# Designing a minibinder against an AlpA family transcriptional regulator

The target was an AlpA family transcriptional regulator from Rhodobacterales.

Target sequence: MQQMIPLPALLKPEQAAEYLGCSPQKLERDRWCEKKIPYVKMGRHVRYRATDLIAYVNESLVTGD

Starting binder: GPEDARRARIEKAMRILEIRLALRRILREGLGLSAASMNAFDDSTKDGRAEAYMRLADRLPPEQRPEARRLIEELQRIKEELRAAQ

In silico complex, binder last:
């Protein structure tokens, strides 16, 4: 169960943070400030698309671990 | 060709996300860490530096260390492959 695949198509901020290895608070700051990761609003709820997380990882890995 | 390279990059990025989740869950369960403690560690290691995660994994119960270390090593290898393909 520890390697449950696939990545969900839509993720809550808490789920996205777990996959990205950061806090949900860091993602919240990104939504307000840097906007590096696209998100979708469904009313008052924020969701992340799996494809956007994948794109973000591809773009960000050139800079470090 | 170009389609093969793009597919490989996507697959590697998906694998990175999967490894990060699996590793987080192994470390939290094995060390009894709260979500808040794990979040603070993740944020403090500047995008999950391998050395910091290896030191944390050394604190795991012995039976859980090999899988955690394997995942950290795989993560580092995939990151290097993506960086080299840039």
């Amino acid at each position: 169960m520890q390697q449950m695949i696939p990545l969900p198509a839509l993720l809550k901020p808490e789920q996205a943070a777990e996959y990205l290895g950061c806090s949900p608070q860091k993602l919240e700051r990104d939504r307000w400030c840097e906007k590096k990761i696209p998100y979708v609003k469904m009313g008052r709820h924020v969701r992340y698309r799996a494809t956007d997380l994948i794109a973000y990882v591809n773009e960000s890995l050139v800079t470090g671990d | 060709g170009p389609e093969d390279a793009r597919r490989a990059r996507i697959e590697k990025a998906m694998r990175i996300l999967e490894i990060r989740l699996a590793l987080r869950r192994i470390l939290r369960e094995g060390l009894g860490l709260s979500a808040a403690s794990m979040n603070a560690f993740d944020d403090s290691t500047k995008d999950g530096r391998a050395e910091a995660y290896m030191r944390l994994a050394d604190r795991l119960p012995p039976e859980q260390r090999p899988e955690a270390r394997r995942l950290i090593e795989e993560l580092q290898r995939i990151k290097e492959e993506l960086r080299a393909a840039q």

Nothing was tested in the laboratory: all structures and effects on binding were computed.

## The edges of the interface

Relative to the starting design, the mutant Asn39Met, Asp43Pro and Leu82Met probably bound far worse. It could not be placed reliably on the target. Binder Asn39 and Asp43 had met target Ser23 from helix 2, and Leu82 had touched target Leu61. Proline cannot reproduce the aspartate's side-chain hydrogen bonding and tends to disrupt helices, making it a plausible, though unproven, cause.

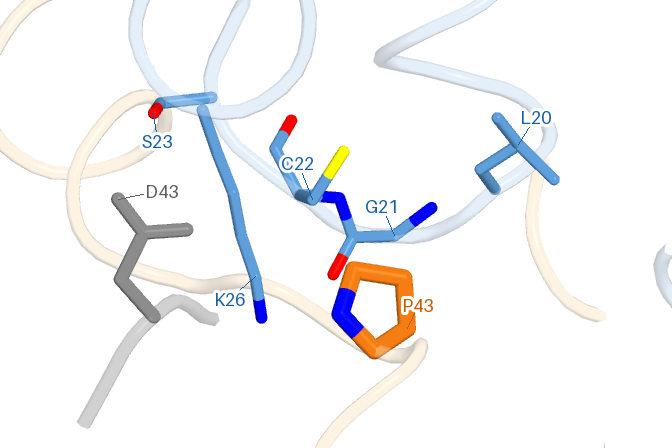
Asp43Pro overlaid on the earlier pose near target Ser23, with the old side chain gray, the new one orange and target residues blue. Here and below, any dashes link polar atoms that lie close in one sampled model; the text follows the consensus of the predictions, so the two can differ.

Due to Ile26Arg, the predicted interaction was reinforced. This helix 1 isoleucine had made no lasting contact, whereas the longer, polar arginine grazed target Gln2. Binder Leu17 also gained contact with target Leu20, so the benefit may have been partly indirect. The mutant became the running best.

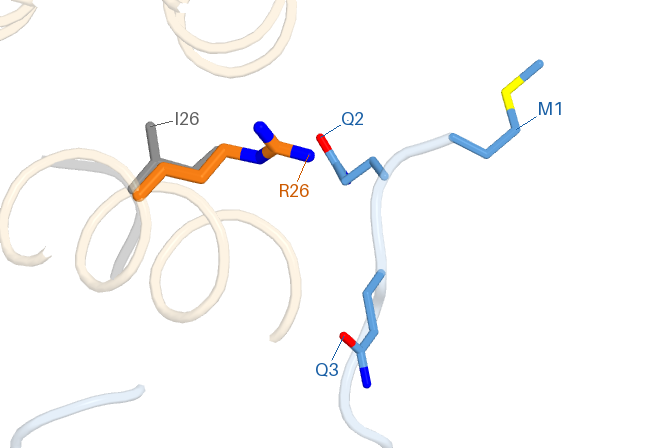
Ile26Arg beside target Met1, Gln2 and Gln3.

## Helix 1 opposite target Glu18 and Tyr19

Our model estimated that Ile10Thr, Leu21Phe and Leu33Met together left binding about the same. Binder Thr10 still met target Ile54, Phe21 kept leucine's partners (target Ile5, Glu18 and Tyr19), and loop residue 33 stayed clear. Binder Glu18 gained a hydrogen bond to the target Leu7 backbone, perhaps offsetting the lost salt bridges from binder Arg24 and Arg25 to target Glu18. The changes were not kept.

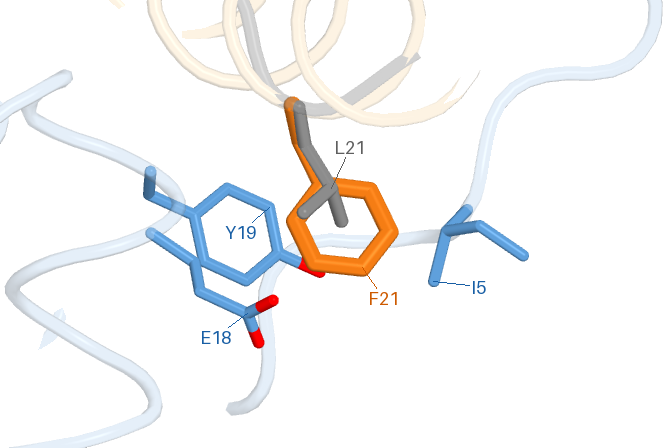
Leu21Phe among target Ile5, Glu18 and Tyr19.

The bottom line on Ile19Met, Arg20Leu and Leu82Asn was much poorer predicted binding. No dependable pose emerged. Binder Ile19 had brushed target Met4, and Arg20 had brushed target Tyr19, Leu20 and Val57. In helix 4, polar asparagine was probably a poor replacement for leucine against target Leu61, but its effect could not be separated from the others.

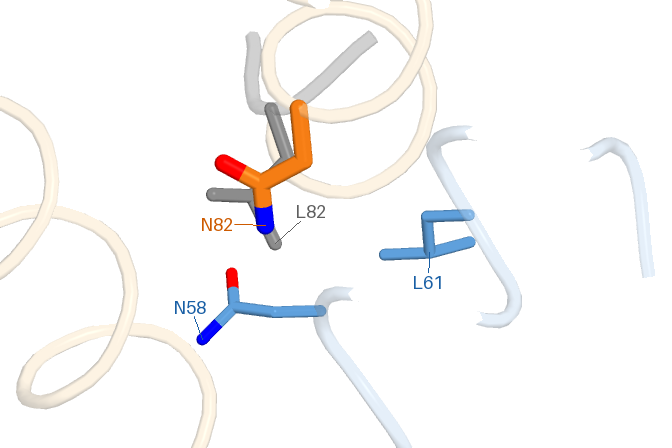
Leu82Asn overlaid on the earlier pose near target Asn58 and Leu61.

Following Glu18Ile, Arg24Glu and Asp43Glu, the modelled complex showed severely impaired binding. Its arrangement was uncertain. Binder Glu18 had rested on target Met4, Asp43 had hydrogen-bonded to target Ser23, and Arg24 had formed a salt bridge with target Glu18. Reversing that arginine's charge probably turned attraction into repulsion.

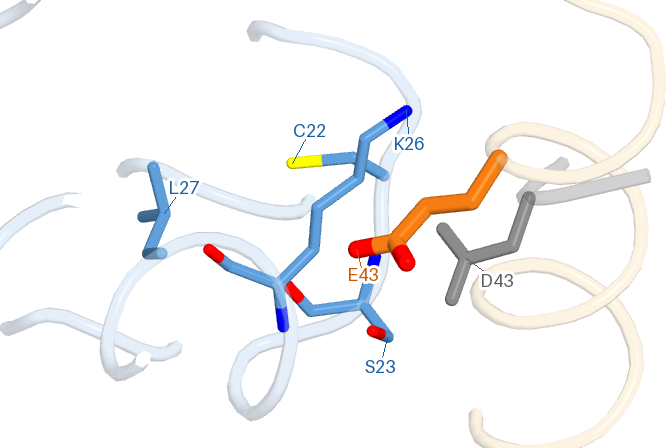
Asp43Glu overlaid on the earlier pose near target Ser23 and Lys26.

Against the target, the Arg9Thr, Ile19Trp and Arg20Val mutant was predicted to perform far worse than the running best. The original residues had made only light contacts, Arg9 with target Asn58. Tryptophan may have crowded target Met4, and threonine and valine favor helices less than arginine does, but without a trustworthy pose the cause remained open.

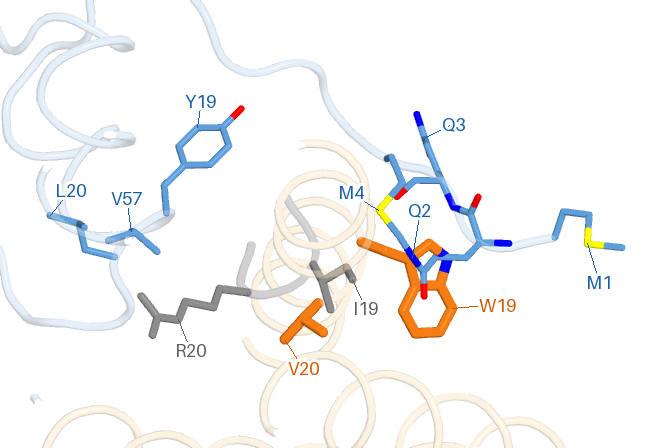
Arg20Val and Ile19Trp overlaid on the earlier pose near target Met4, Tyr19 and Val57.

Relative to the running best, the mutant Arg20Thr, Leu21Phe and Ala22Asn probably bound far better. Binder Thr20 settled against target Tyr19, which arginine had only skimmed, and Phe21 retained leucine's contacts. Where alanine had grazed target Met4, Asn22 lay against Met4 and Ile5 and hydrogen-bonded to the Ile5 backbone. Binder Glu18 also bonded to the target Leu7 backbone.

Engaging the exposed backbone of this target loop plausibly outweighed the loss of binder Arg25's salt bridge and some helix 2 contacts. No single change could be credited, and all three were carried forward.

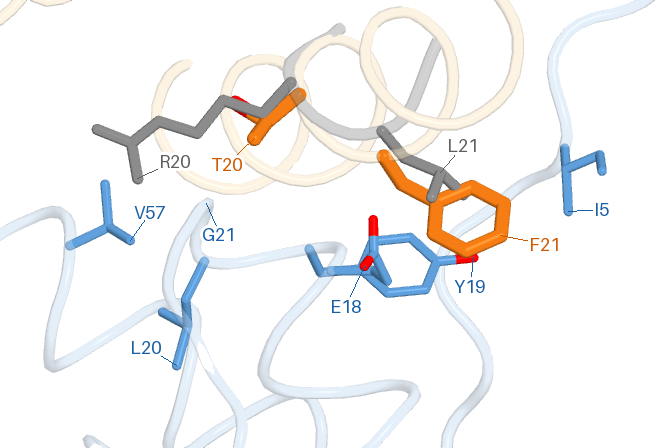
Leu21Phe and Arg20Thr near target Ile5, Glu18 and Tyr19.

## The rim of the site and the target's N-terminal loop

With Met14Glu, Glu18Thr and Arg49Lys, the computed interaction was essentially undisturbed. Binder Glu14 still touched target Ile54, and Lys49 in helix 3 preserved the hydrogen bond to the target Gly21 backbone. The shorter Thr18 lost the bond to target Leu7, and salt bridges to target Glu18 disappeared, but binder Asp43 regained hydrogen bonding to target Ser23, possibly compensating. The running best stood.

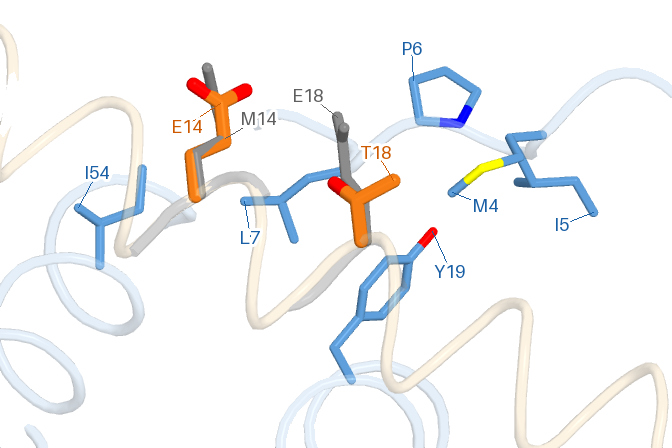
Glu18Thr and Met14Glu near target Pro6, Leu7 and Ile54.

Our model estimated that Ile10Met, Arg26Tyr and Asn39Ala made little difference to binding. Binder Met10 reached target Asn58 as well as Ile54. Tyr26 kept contact with target Gln2 but lost arginine's hydrogen bond, and Ala39 gave up a hydrogen bond to target Gln25. These peripheral bonds seemed dispensable in this combination, which was not adopted.

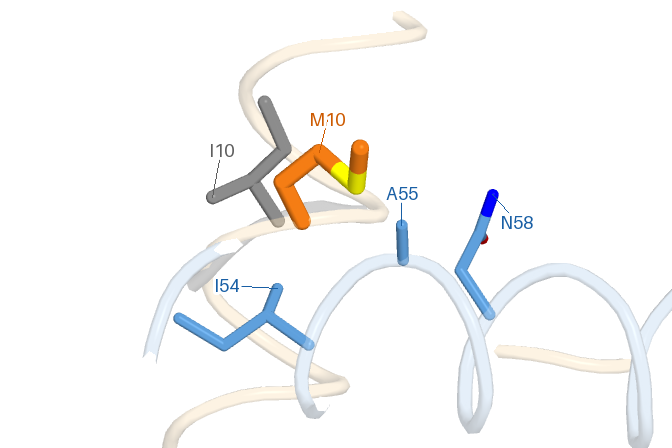
Ile10Met beside target Ile54 and Asn58.

For Ile19Leu, Met38Leu and Asp47Gly, the net prediction was improved binding. Binder Leu19 lay against target Met4 as isoleucine had, while residues 38 and 47 made no stable target contact before or after. Binder Arg49 gained a hydrogen bond to the target Leu20 backbone and packing against target Gly21. A flexible glycine in the nearby loop may have helped it settle, although this was not isolated. The mutant became the running best.

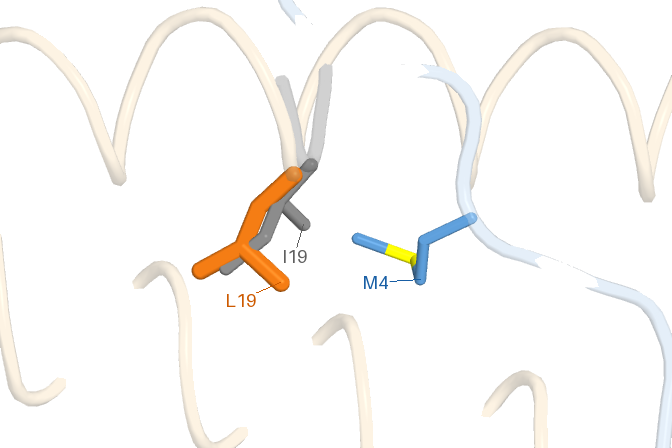
Ile19Leu beside target Met4.

Following Ile10Val, Glu18Met and Arg28Tyr, the complex showed greatly impaired predicted binding. Binder Val10 met target Ile54, but Met18 moved from target Pro6 and Leu7 to Met4, giving up the backbone hydrogen bond. Uncharged Tyr28 lost the salt bridge to target Glu18. The binder shifted and its Arg49 lost contacts, suggesting that these polar links had jointly helped orient it.

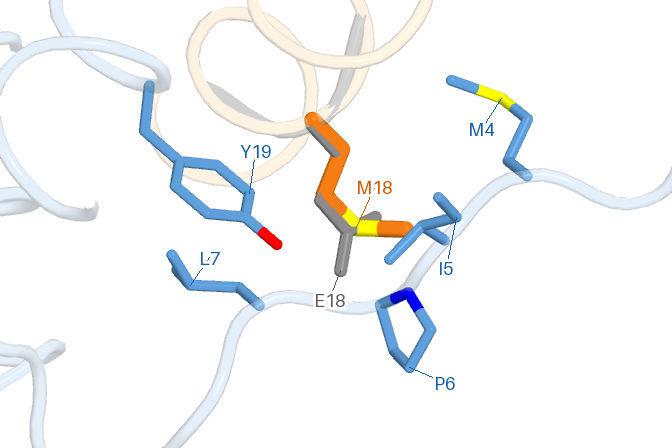
Glu18Met near target Met4, Pro6 and Leu7.

## The hydrophobic patch and its neighbors

Against the target, the Leu17Tyr, Thr20Ile and Gln86Arg mutant was expected to perform much worse than the running best. No reliable complex was obtained. Binder Leu17 had nestled among target Tyr19, Leu20, Leu53, Ile54 and Val57, where a large ring bearing a hydroxyl might fit badly. Thr20 had also touched target Tyr19, while the terminal Gln86 had only grazed target Asn58.

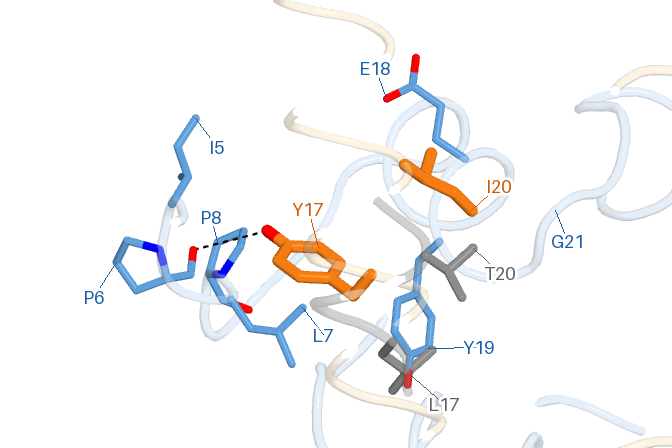
Leu17Tyr and Thr20Ile near target Leu7, Glu18 and Tyr19.

Relative to the running best, the mutant Leu17Ile, Phe21Arg and Asn22Ala probably bound far worse. Its pose was unresolved. Besides reshaping binder residue 17, it put a charge where Phe21 had covered target Ile5 and Tyr19, and removed the amide that had bonded to the target Ile5 backbone. Any of these could have contributed.

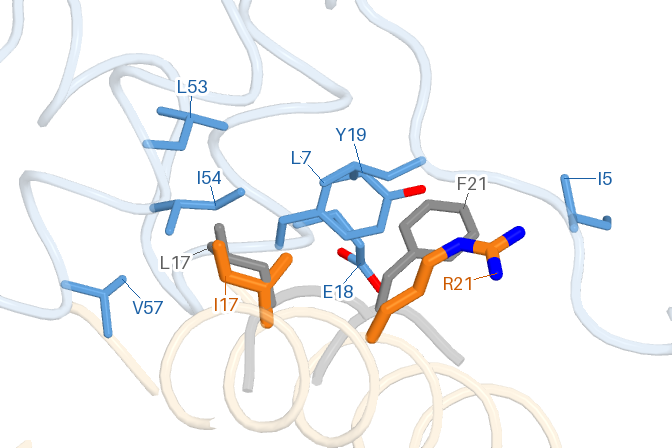
Leu17Ile and Phe21Arg near target Ile5, Tyr19 and Ile54.

Due to Leu17Val alone, the modelled interaction was undermined. Valine touched target Leu7 and kept Tyr19, Ile54 and Val57, but no longer reached Leu20 or Leu53. Binder Glu18 also lost its hold on target Pro6 and Leu7. The shorter side chain apparently filled the patch less well.

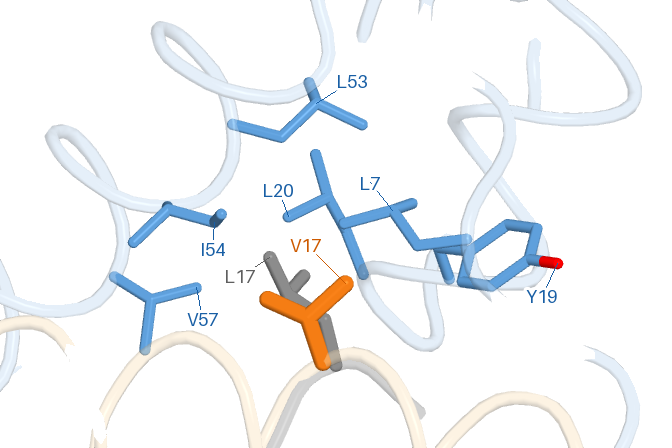
Leu17Val among target Leu7, Tyr19, Leu53 and Val57.

Our model estimated that Leu17Ile by itself diminished binding. Isoleucine retained target Leu53 but, like valine, exchanged target Leu20 for Leu7, and a new hydrogen bond from binder Arg9 to target Asn58 did not compensate. Since isoleucine and leucine are the same size, shape seemed to matter: both replacements branch at the beta carbon, close to the backbone. The milder loss here also implicated Phe21Arg or Asn22Ala in the earlier triple mutant.

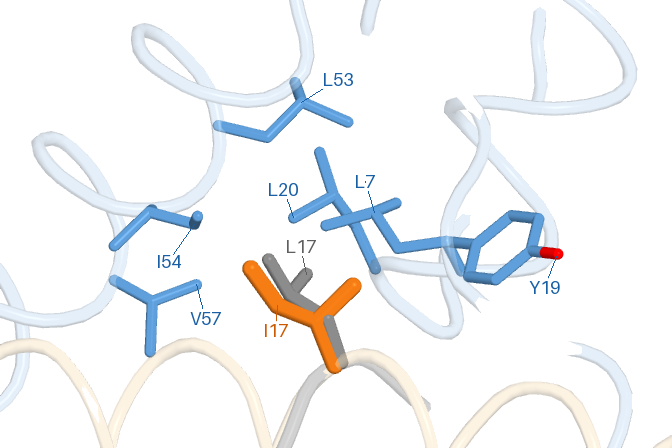
Leu17Ile among target Leu7, Leu20, Leu53 and Ile54.

The bottom line on Ile10Val, Asn22Gln and Leu38Tyr was far poorer computed binding. Binder residue 10 still grazed target Ile54, and residue 38 stayed clear. Gln22 kept target Met4 but lost Ile5 and its backbone hydrogen bond, perhaps because the extra methylene misplaced the amide. Binder Glu18 and Arg49 also lost contacts, and new bonds from binder Asp42 and Ser44 to target Lys26 did not make up the difference.

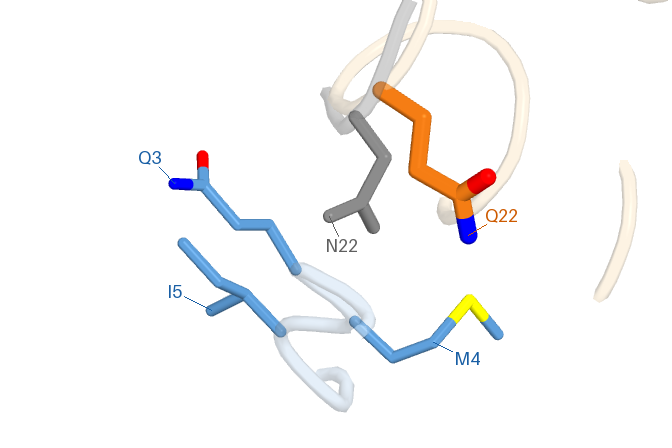
Asn22Gln beside target Gln3, Met4 and Ile5.

Following Leu17Phe, Glu18Gln and Phe21Arg, the predicted complex showed sharply impaired binding. No convincing pose was found. A bulky ring now replaced the closely fitted leucine, the glutamate bonded to target Leu7 lost its charge, and arginine again faced target Ile5 and Tyr19. Disrupted nonpolar packing was a likely explanation.

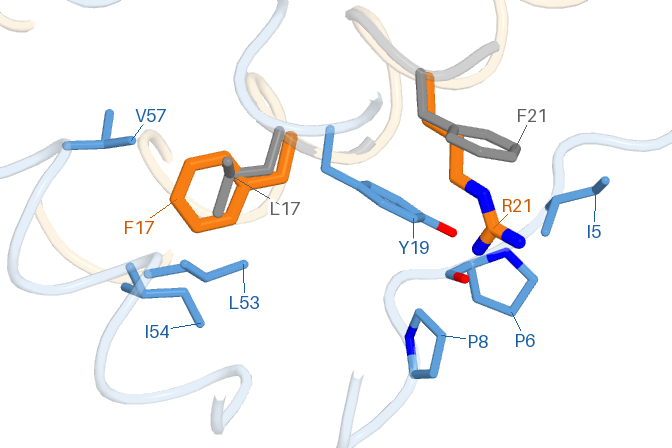
Leu17Phe and Phe21Arg overlaid on the earlier pose near target Ile5, Tyr19 and Leu53.

Against the target, the Glu18Asp, Leu19Phe and Arg83Lys mutant was predicted to perform worse than the running best. Binder Asp18 touched target Ile5 instead of Pro6 and Leu7, seemingly too short for the backbone bond. Phe19 left target Met4, Lys83 left target Leu61, and binder Asn22 lost its hydrogen bond to target Ile5, loosening the hold on the N-terminal loop.

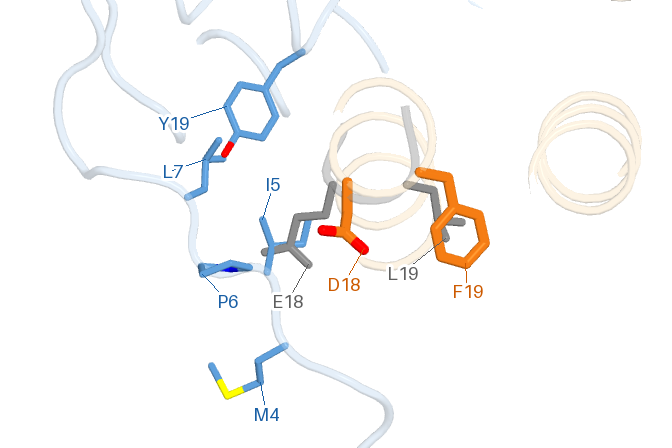
Glu18Asp and Leu19Phe near target Met4, Ile5 and Leu7.

## What the target asks of a binder

The best design carried Ile19Leu, Arg20Thr, Leu21Phe, Ala22Asn, Ile26Arg, Met38Leu and Asp47Gly. It was predicted to bind far better than the starting design, with a confidently modelled interface.

Final binder: GPEDARRARIEKAMRILELTFNLRRRLREGLGLSAASLNAFDDSTKGGRAEAYMRLADRLPPEQRPEARRLIEELQRIKEELRAAQ

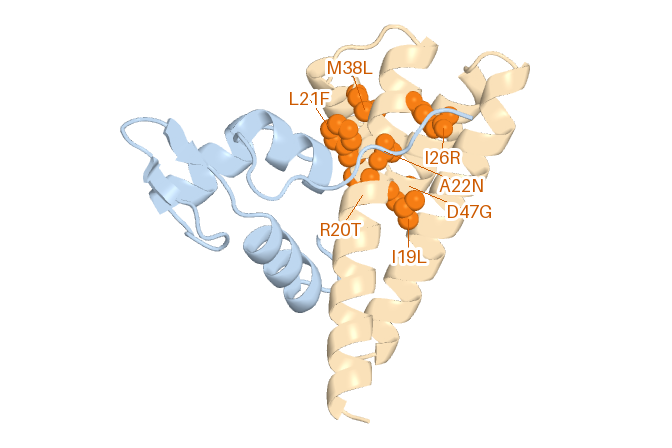
The whole final complex, with the target pale blue, the binder pale orange and side chains differing from the start as orange spheres.

The predictions favored an interface carried by helix 1. The clearest preference was for leucine at binder position 17, against target Tyr19, Leu20, Leu53, Ile54 and Val57, flanked by nonpolar Ala13 and Ile16. Valine and isoleucine each weakened predicted binding there.

Other preferences were inferred from combined changes. Binder Thr20 and a hydrophobic residue at 21 suited target Tyr19, and Leu19 suited target Met4. Binder Asn22 and Glu18 had the reach to bond to the target backbone at Ile5 and Leu7, although losing the latter bond was once tolerated. Positive charges at binder positions 24 and 28 complemented target Glu18, while Arg49 engaged the backbone of target Leu20 and Gly21.

The predictions argued against beta-branched or aromatic residues at binder position 17, arginine at 21, an acid at 24, and shortening or lengthening the asparagine at 22.